Substitutions in a minibinder against phage protein GP20

The target is the phage minor structural protein GP20, or possibly one domain of it.

Target sequence: MALKLIVDTLDDVPEALRGEYVEKDGKFHLGVDGLEDTGGLKTALQKERADRAAYEKQVKAWQGLGKTPDEIKDLLAAQEQAELNKAEKAGEWDKLKAQMNEKHEAALRGKDETISAMRARLNAELVDAKAVAAIAAAKGVPELLLPHVQRHVKVDDEFNVQVVDAKGDPRVGAKGEPLTIADLVAEMRQSEVFGRAFEGSGQSGSGKLPGNGAGGAGVSKKSDFKSEKERAAFVEKHGFEAYKALAD

Starting binder sequence: SKEERKRDLLEAILRVYREEFREAGISDEAFEAFKRELEENLPKMTNTELVEFAIDLYERAVEEHRRRQS

Predicted starting complex, target first:
């Protein structure tokens, strides 16, 4: 049997549930979550009665001072307008505070995103610069070797470059020292899979133009660089993609 | 070493921001000033502080550049 929301008498209500009904207008009404707050209603009624009593007392006080009905009406209207203005200002302050808090939180998120994006770019640059230098020193082809190096290197929170295994754990050499990118490249050079990407690559530490910027400032060929240091500086300045785009 | 890592980081910062300055159309003179500020503060900062300092310096350079264009 469904529990009734309104009953004329509690006699038909199970004894365990009779306490959930509230008498109203000569009938008993079931209290349900979210539909009725008996404590809040009682408090609101008490406030309304107090407000009415305060207004009546105030009107009587003005009448005792000899004010005319028109003067009392004007005073009551002014008081009502002041209360409305106060409530409006309180609402405006709450809205302003909420807006200021949201702007602050958005600014913090923006800075965090900028820092994270820059860390990712710096991490990639640190790995790529060391990898290109190590590959060039070993006379390898960066286009073929760099992706493999990138997969096996990570950068920690203090910008230390670490060669890692397949599980992401730092690799160490025979003496327990941290493996370097140069060590990884040397391993790749001895590998059947990657060994053919070394020697005869068209990259040279001696054939490149010195010091000028990529893409316009007098460097037009990979052979224009004088040394590995100058080639690495060019990649530093303009990125690996710009270097790869140069004619041989 | 600790000094070597900081130098590596500085070089990486400069490579990244060279491209940013060029893409924003900001002068090479402004980039050289940016580089000088980083170099002067290198021994005074941790690696994380250096990166944050570089970001702040770049944002100021972008702001100044925009003011000059308006």
């Amino acid at each position: 049997m469904a529990l009734k929301l309104i009953v004329d008498t509690l006699d038909d209500v199970p004894e365990a549930l009779r306490g959930e009904y509230v008498e109203k207008d000569g009938k008993f009404h079931l209290g349900v979550d979210g539909l009725e707050d008996t404590g809040g209603l009682k408090t609101a009624l008490q406030k309304e009665r107090a407000d009415r009593a305060a207004y009546e007392k105030q009107v009587k006080a003005w009448q005792g001072l000899g004010k005319t009905p028109d003067e009392i009406k004007d005073l009551l209207a002014a008081q009502e307008q002041a209360e409305l203005n106060k409530a409006e200002k309180a609402g405006e302050w709450d809205k302003l505070k909420a807006q200021m808090n949201e702007k602050h939180e958005a600014a913090l998120r923006g800075k965090d995103e900028t820092i994270s994006a820059m860390r990712a770019r710096l991490n990639a640059e640190l790995v790529d610069a060391k990898a290109v230098a190590a590959i060039a020193a070993a006379k390898g082809v960066p286009e073929l070797l760099l992706p493999h190096v990138q997969r096996h290197v990570k950068v920690d929170d203090e910008f230390n470059v670490q060669v890692v295994d397949a599980k992401g754990d730092p690799r160490v050499g025979a003496k327990g020292e941290p493996l370097t990118i140069a060590d990884l490249v040397a391993e790749m050079r001895q590998s059947e899979v990657f060994g053919r990407a070394f020697e005869g690559s068209g990259q040279s530490g001696s054939g490149k133009l010195p010091g000028n910027g990529a893409g316009g400032a007098g460097v037009s060929k990979k052979s224009d660089f004088k040394s590995e240091k100058e080639r690495a500086a060019f990649v530093e300045k303009h990125g690996f993609e710009a270097y790869k785009a140069l004619a041989d | 070493s600790k000094e070597e890592r900081k130098r590596d980081l500085l070089e990486a910062i400069l490579r990244v921001y060279r491209e940013e300055f060029r893409e924003a159309g900001i002068s090479d003179e402004a980039f050289e000033a940016f580089k000088r500020e980083l170099e002067e503060n290198l021994p005074k900062m941790t690696n994380t502080e250096l990166v944050e300092f570089a970001i702040d310096l770049y944002e100021r350079a972008v702001e100044e550049h925009r003011r000059r264009q308006s």

All structures and effects described here come from computational prediction, not from experiment.

Round 1 makes three substitutions in the binder's first helix: A to Y at position 12, R to H at 15 and Y to M at 17. The variant is about as good a predicted binder as the starting design, which remains the reference. Y12 keeps the alanine's packing on target E125 and L126, reaches target A129, K130, F240 and K244, and hydrogen-bonds to target E241. H15 replaces a salt bridge to target E125 with a hydrogen bond, while M17 still rests on target M118. The binder shifts, its R5 leaving target N160 and its V16 leaving target M118, so gains and losses may cancel.

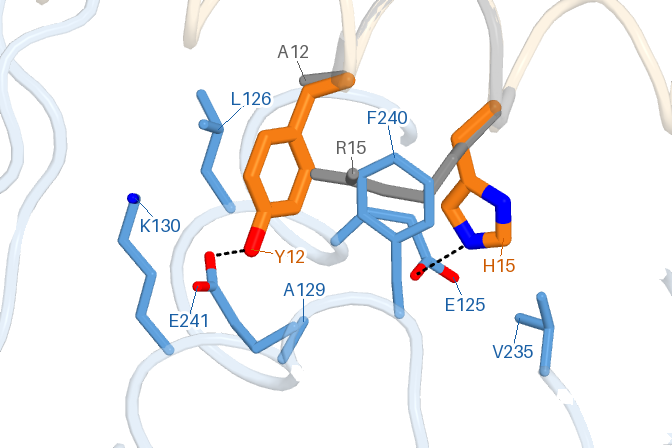
A to Y at 12 and R to H at 15 near target E125, L126 and F240, with old side chains gray, new ones orange and target residues blue. Throughout, dashed lines are the polar contacts of just the one model drawn; some don't hold up in repeat predictions, and the text doesn't count them.

Round 2 changes R to E at position 15 and N to Y at 47, giving a far poorer predicted binder. No reliable pose emerges. In the reference, R15 pairs with target E125, and N47, in the third helix, hydrogen-bonds to the backbone of target E158. Reversing the charge beside E125 plausibly causes repulsion, although the bulky tyrosine could also be responsible.

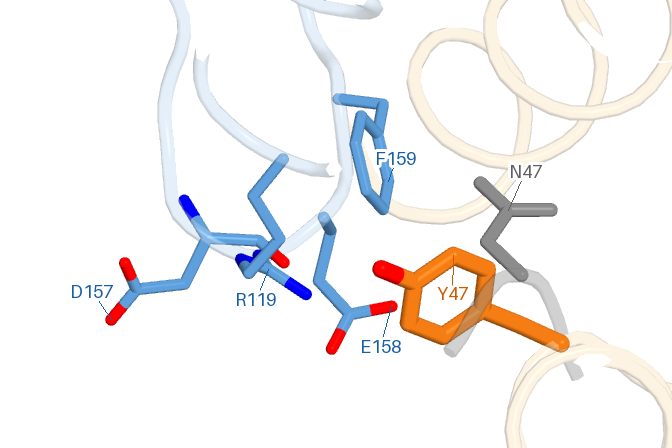
N to Y at 47, overlaid on the reference pose near target E158 and F159.

Round 3 substitutes E to R at position 19, E to M at 20 and R to F at 22. This too is a much poorer predicted binder, and its placement is uncertain. Of the original residues, only E20 makes a steady contact, a salt bridge to target R121. Methionine cannot form that pair, making it a reasonable but unproven suspect.

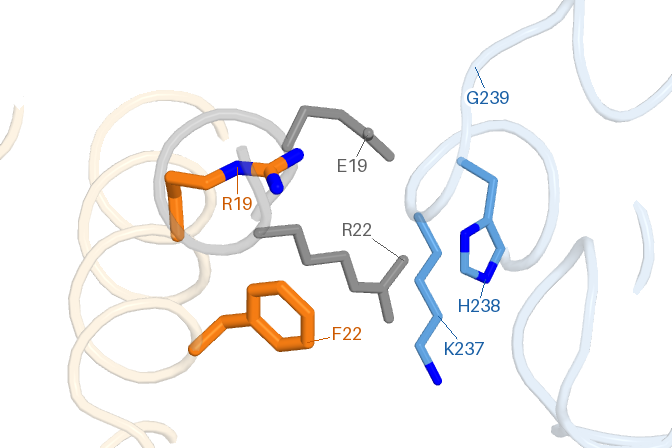
E to R at 19 and R to F at 22, overlaid on the reference pose near target K237, H238 and G239.

Round 4 combines L to K at position 9, R to Q at 15 and E to P at 20. The result is a far poorer predicted binder with no dependable pose. Lysine brings charge to where L9 lies against target F159, glutamine gives up the salt bridge to target E125, and proline removes the one to target R121 while probably disturbing the helix. Any of these could account for the loss.

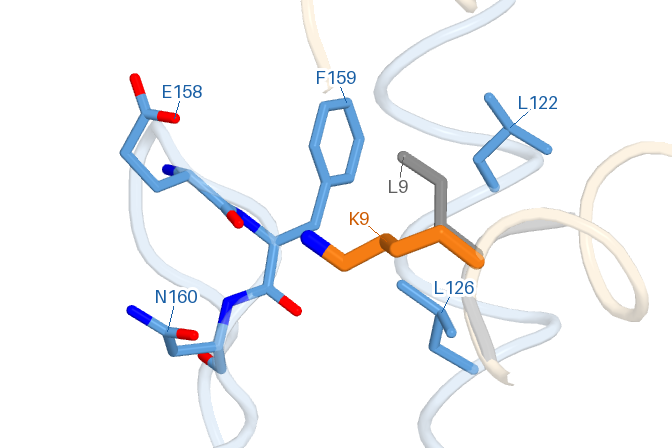
L to K at 9, overlaid on the reference pose near target L122, L126 and F159.

In round 5, I to V at position 55 and E to A at 63 yield a better predicted binder, which becomes the reference. Like isoleucine, V55 packs against target I115 and M118, while position 63 has no steady contact before or after. The pose shifts, perhaps because the smaller valine lets the third helix settle differently, but the contacts do not explain the gain.

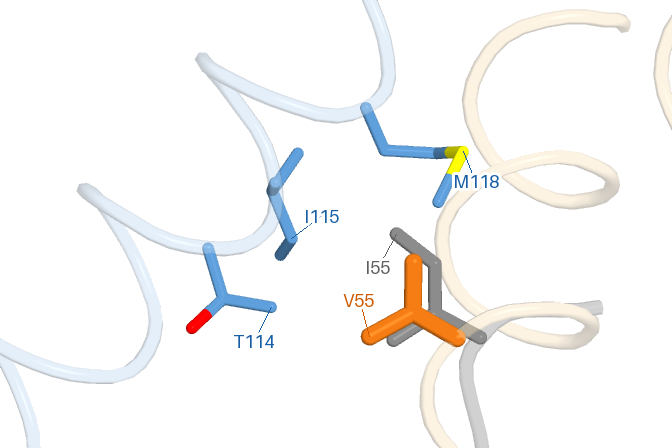
I to V at 55 beside target T114, I115 and M118.

Round 6 changes E to R at position 19 and R to E at 60. The variant is a better predicted binder, and both substitutions carry forward. E19 only grazes target R121, and R19 puts a like charge near it, an unlikely source of benefit. Position 60 stays clear of the target, but the neighboring binder E59 gains a salt bridge to target K111, while binder V55 loses touch with target I115. A more acidic third helix may suit that lysine. R19 also appeared in round 3, so it is evidently not harmful in every setting.

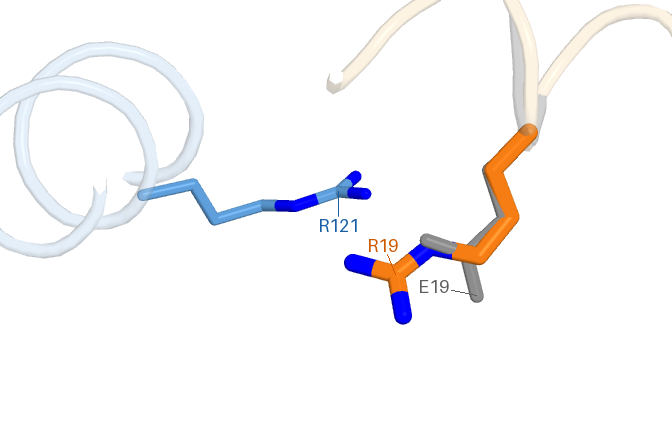
E to R at 19 near target R121.

Round 7, with N to D at position 47 and T to Y at 48, produces a poorer predicted binder. D47 still packs on target F159 but loses the hydrogen bond to the backbone of target E158, and its charge may be unwelcome beside target D157 and E158. Y48 merely brushes target I115, whereas threonine brushed target R119, D157 and F159. The binder moves, and its V55 regains target I115 as its V16 leaves target L122.

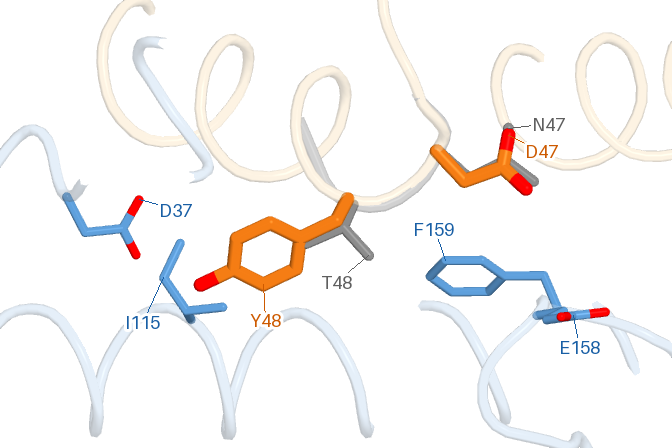
N to D at 47 and T to Y at 48 near target I115, E158 and F159.

Round 8 makes A to M at position 12 and R to Y at 67. A far poorer predicted binder results, with no trustworthy pose. A12 sits against target E125 and L126, whereas R67 has no steady contact, so suspicion falls on the methionine. Size alone is an inadequate explanation, since tyrosine was accommodated at 12 in round 1, albeit with other substitutions and a shifted pose.

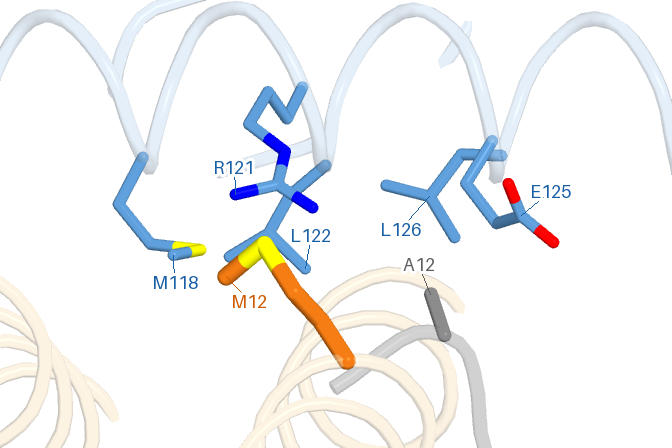
A to M at 12, overlaid on the reference pose near target L122, E125 and L126.

Round 9 pairs D to Y at position 56 with R to K at 67, and the variant is a poorer predicted binder. D56 forms a salt bridge with target K111, but Y56 finds no steady partner, and the pose shifts. Because the substitution at 67 is conservative and makes no lasting contact, the lost charge pair is the likelier cause.

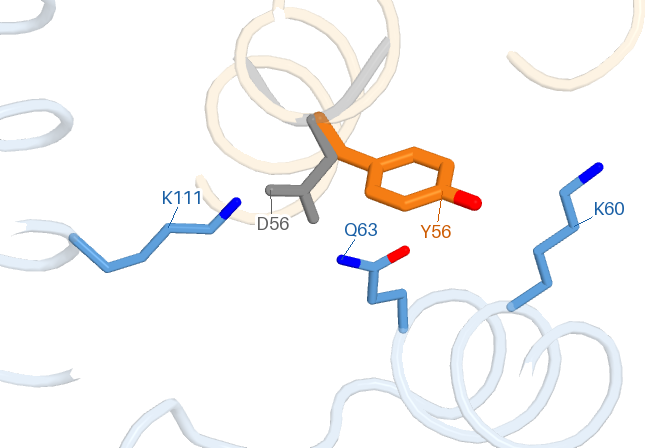
D to Y at 56 near target K60, Q63 and K111.

Round 10 introduces R to Q at position 15, T to Q at 48 and R to M at 67. Together they make a much poorer predicted binder. Q15 still lies against target E125 but cannot form the salt bridge. Q48 gains a hydrogen bond to target R119, and M67 stays off the interface. The missing bridge is the most visible loss, although round 1 suggests that other contacts can compensate for it.

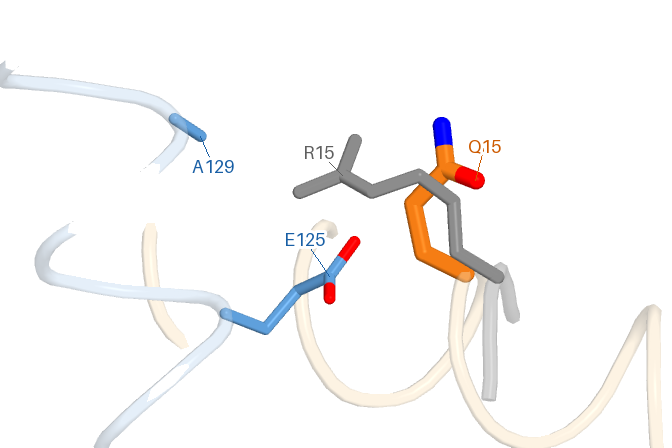
R to Q at 15 beside target E125 and A129.

Round 11 changes V to A at position 16 and E to Q at 60, leaving a poorer predicted binder. V16 packs on target M118 and L122. Alanine reaches neither, and instead touches target R121, with a backbone hydrogen bond to it. This appears to be poor compensation for the lost hydrophobic packing, though removing the charge at 60, which has no steady contact, may also matter.

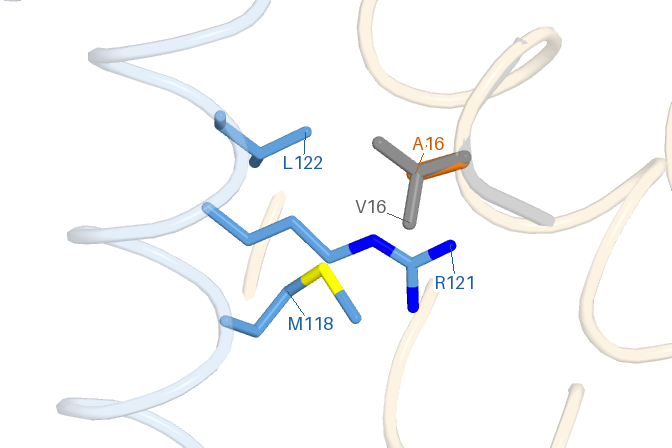
V to A at 16 near target M118, R121 and L122.

Round 12 combines A to M at position 12 with E to V at 59. The variant is a far poorer predicted binder and cannot be placed with confidence. Valine cannot keep the salt bridge from E59 to target K111, and methionine replaces the small side chain against target E125 and L126. The shared outcome with round 8 strengthens the case against M12 without isolating it.

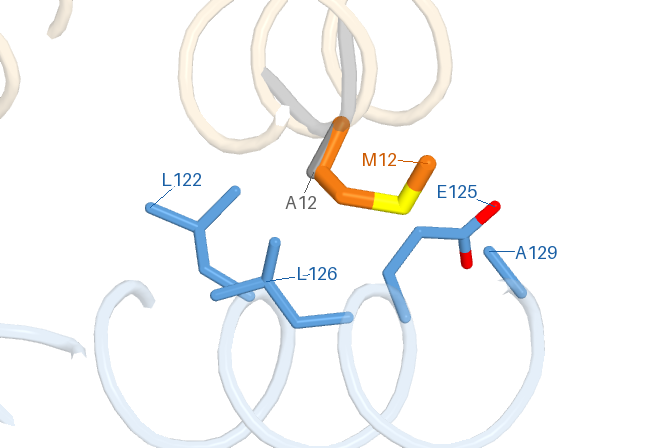
A to M at 12, overlaid on the reference pose near target E125, L126 and A129.

Round 13 substitutes N to L at position 47, T to Q at 48 and A to S at 54. This better predicted binder becomes the reference. L47 gives up the hydrogen bond to the backbone of target E158 but keeps the packing on target F159, whose aromatic ring should suit leucine. Q48 hydrogen-bonds to target R119, which threonine only grazed, and S54 makes no steady contact. Elsewhere, binder R5 takes up a hydrogen bond to that E158 backbone, binder L9 and V55 gain packing on target L122 and I115 respectively, and binder R19 no longer lies close to target R121. The credit belongs to the combination, though Q48 now seems an unlikely culprit in round 10.

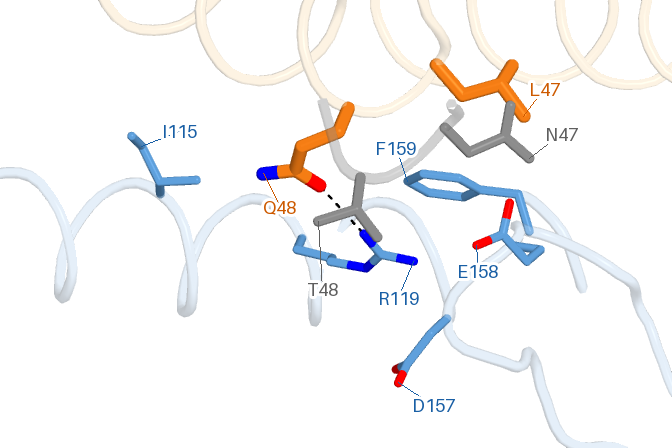
N to L at 47 and T to Q at 48 near target R119, E158 and F159.

In round 14, A to R at position 33 and Q to N at 69 give an essentially equivalent predicted binder, so the reference stands. Position 33, in the second helix, and position 69, at the end of the third, make no steady target contact in either form, consistent with the lack of effect.

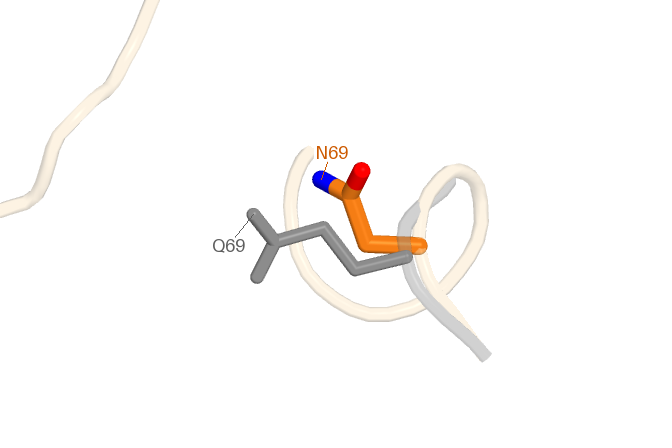
Q to N at 69, with no target residue close enough to draw.

Round 15 makes K to R at position 35 and Y to F at 58. The variant is neither a better nor a poorer predicted binder to any clear degree, and is not kept. Both substitutions are conservative, and neither position engages the target before or after.

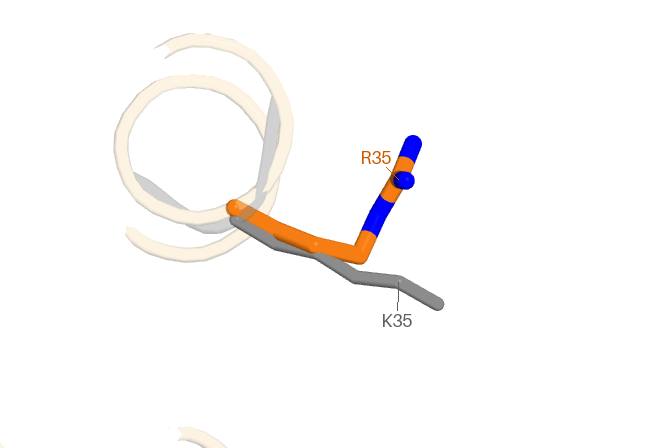
K to R at 35, with no target residue near enough to show.

The best design is the reference from round 13, carrying R19, L47, Q48, S54, V55, E60 and A63. It is a far better predicted binder than the starting design, and its interface is modelled with confidence.

Final binder sequence: SKEERKRDLLEAILRVYRREFREAGISDEAFEAFKRELEENLPKMTLQELVEFSVDLYEEAVAEHRRRQS

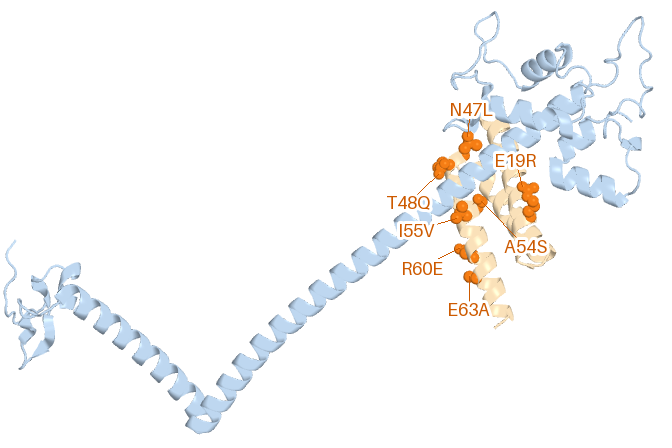
The final complex, with the target pale blue, the binder pale orange and side chains that differ from the start as orange spheres.

The predictions favor a binder whose first and third helices cover target I115, M118, L122 and F159 with hydrophobic side chains. Binder L9, I13, V16, Y17, L47, V51 and V55 supply this surface, with A12 against target E125 and L126. Around it, they favor complementary charges: binder R15 and R19 for target E125, E20 for target R121, D8 for target K130, R22 for target E236, and D56 and E59 for target K111. Binder R5 adds hydrogen bonds to target N160 and the E158 backbone, and binder Q48 adds one to target R119.

Because substitutions always came in groups, the cautions are inferences. The predictions argue against methionine at binder position 12, alanine at 16, lysine at 9, aspartate or tyrosine at 47, and proline within the first helix. They also argue against giving up the salt bridges at 15, 20, 56 and 59 without compensating contacts.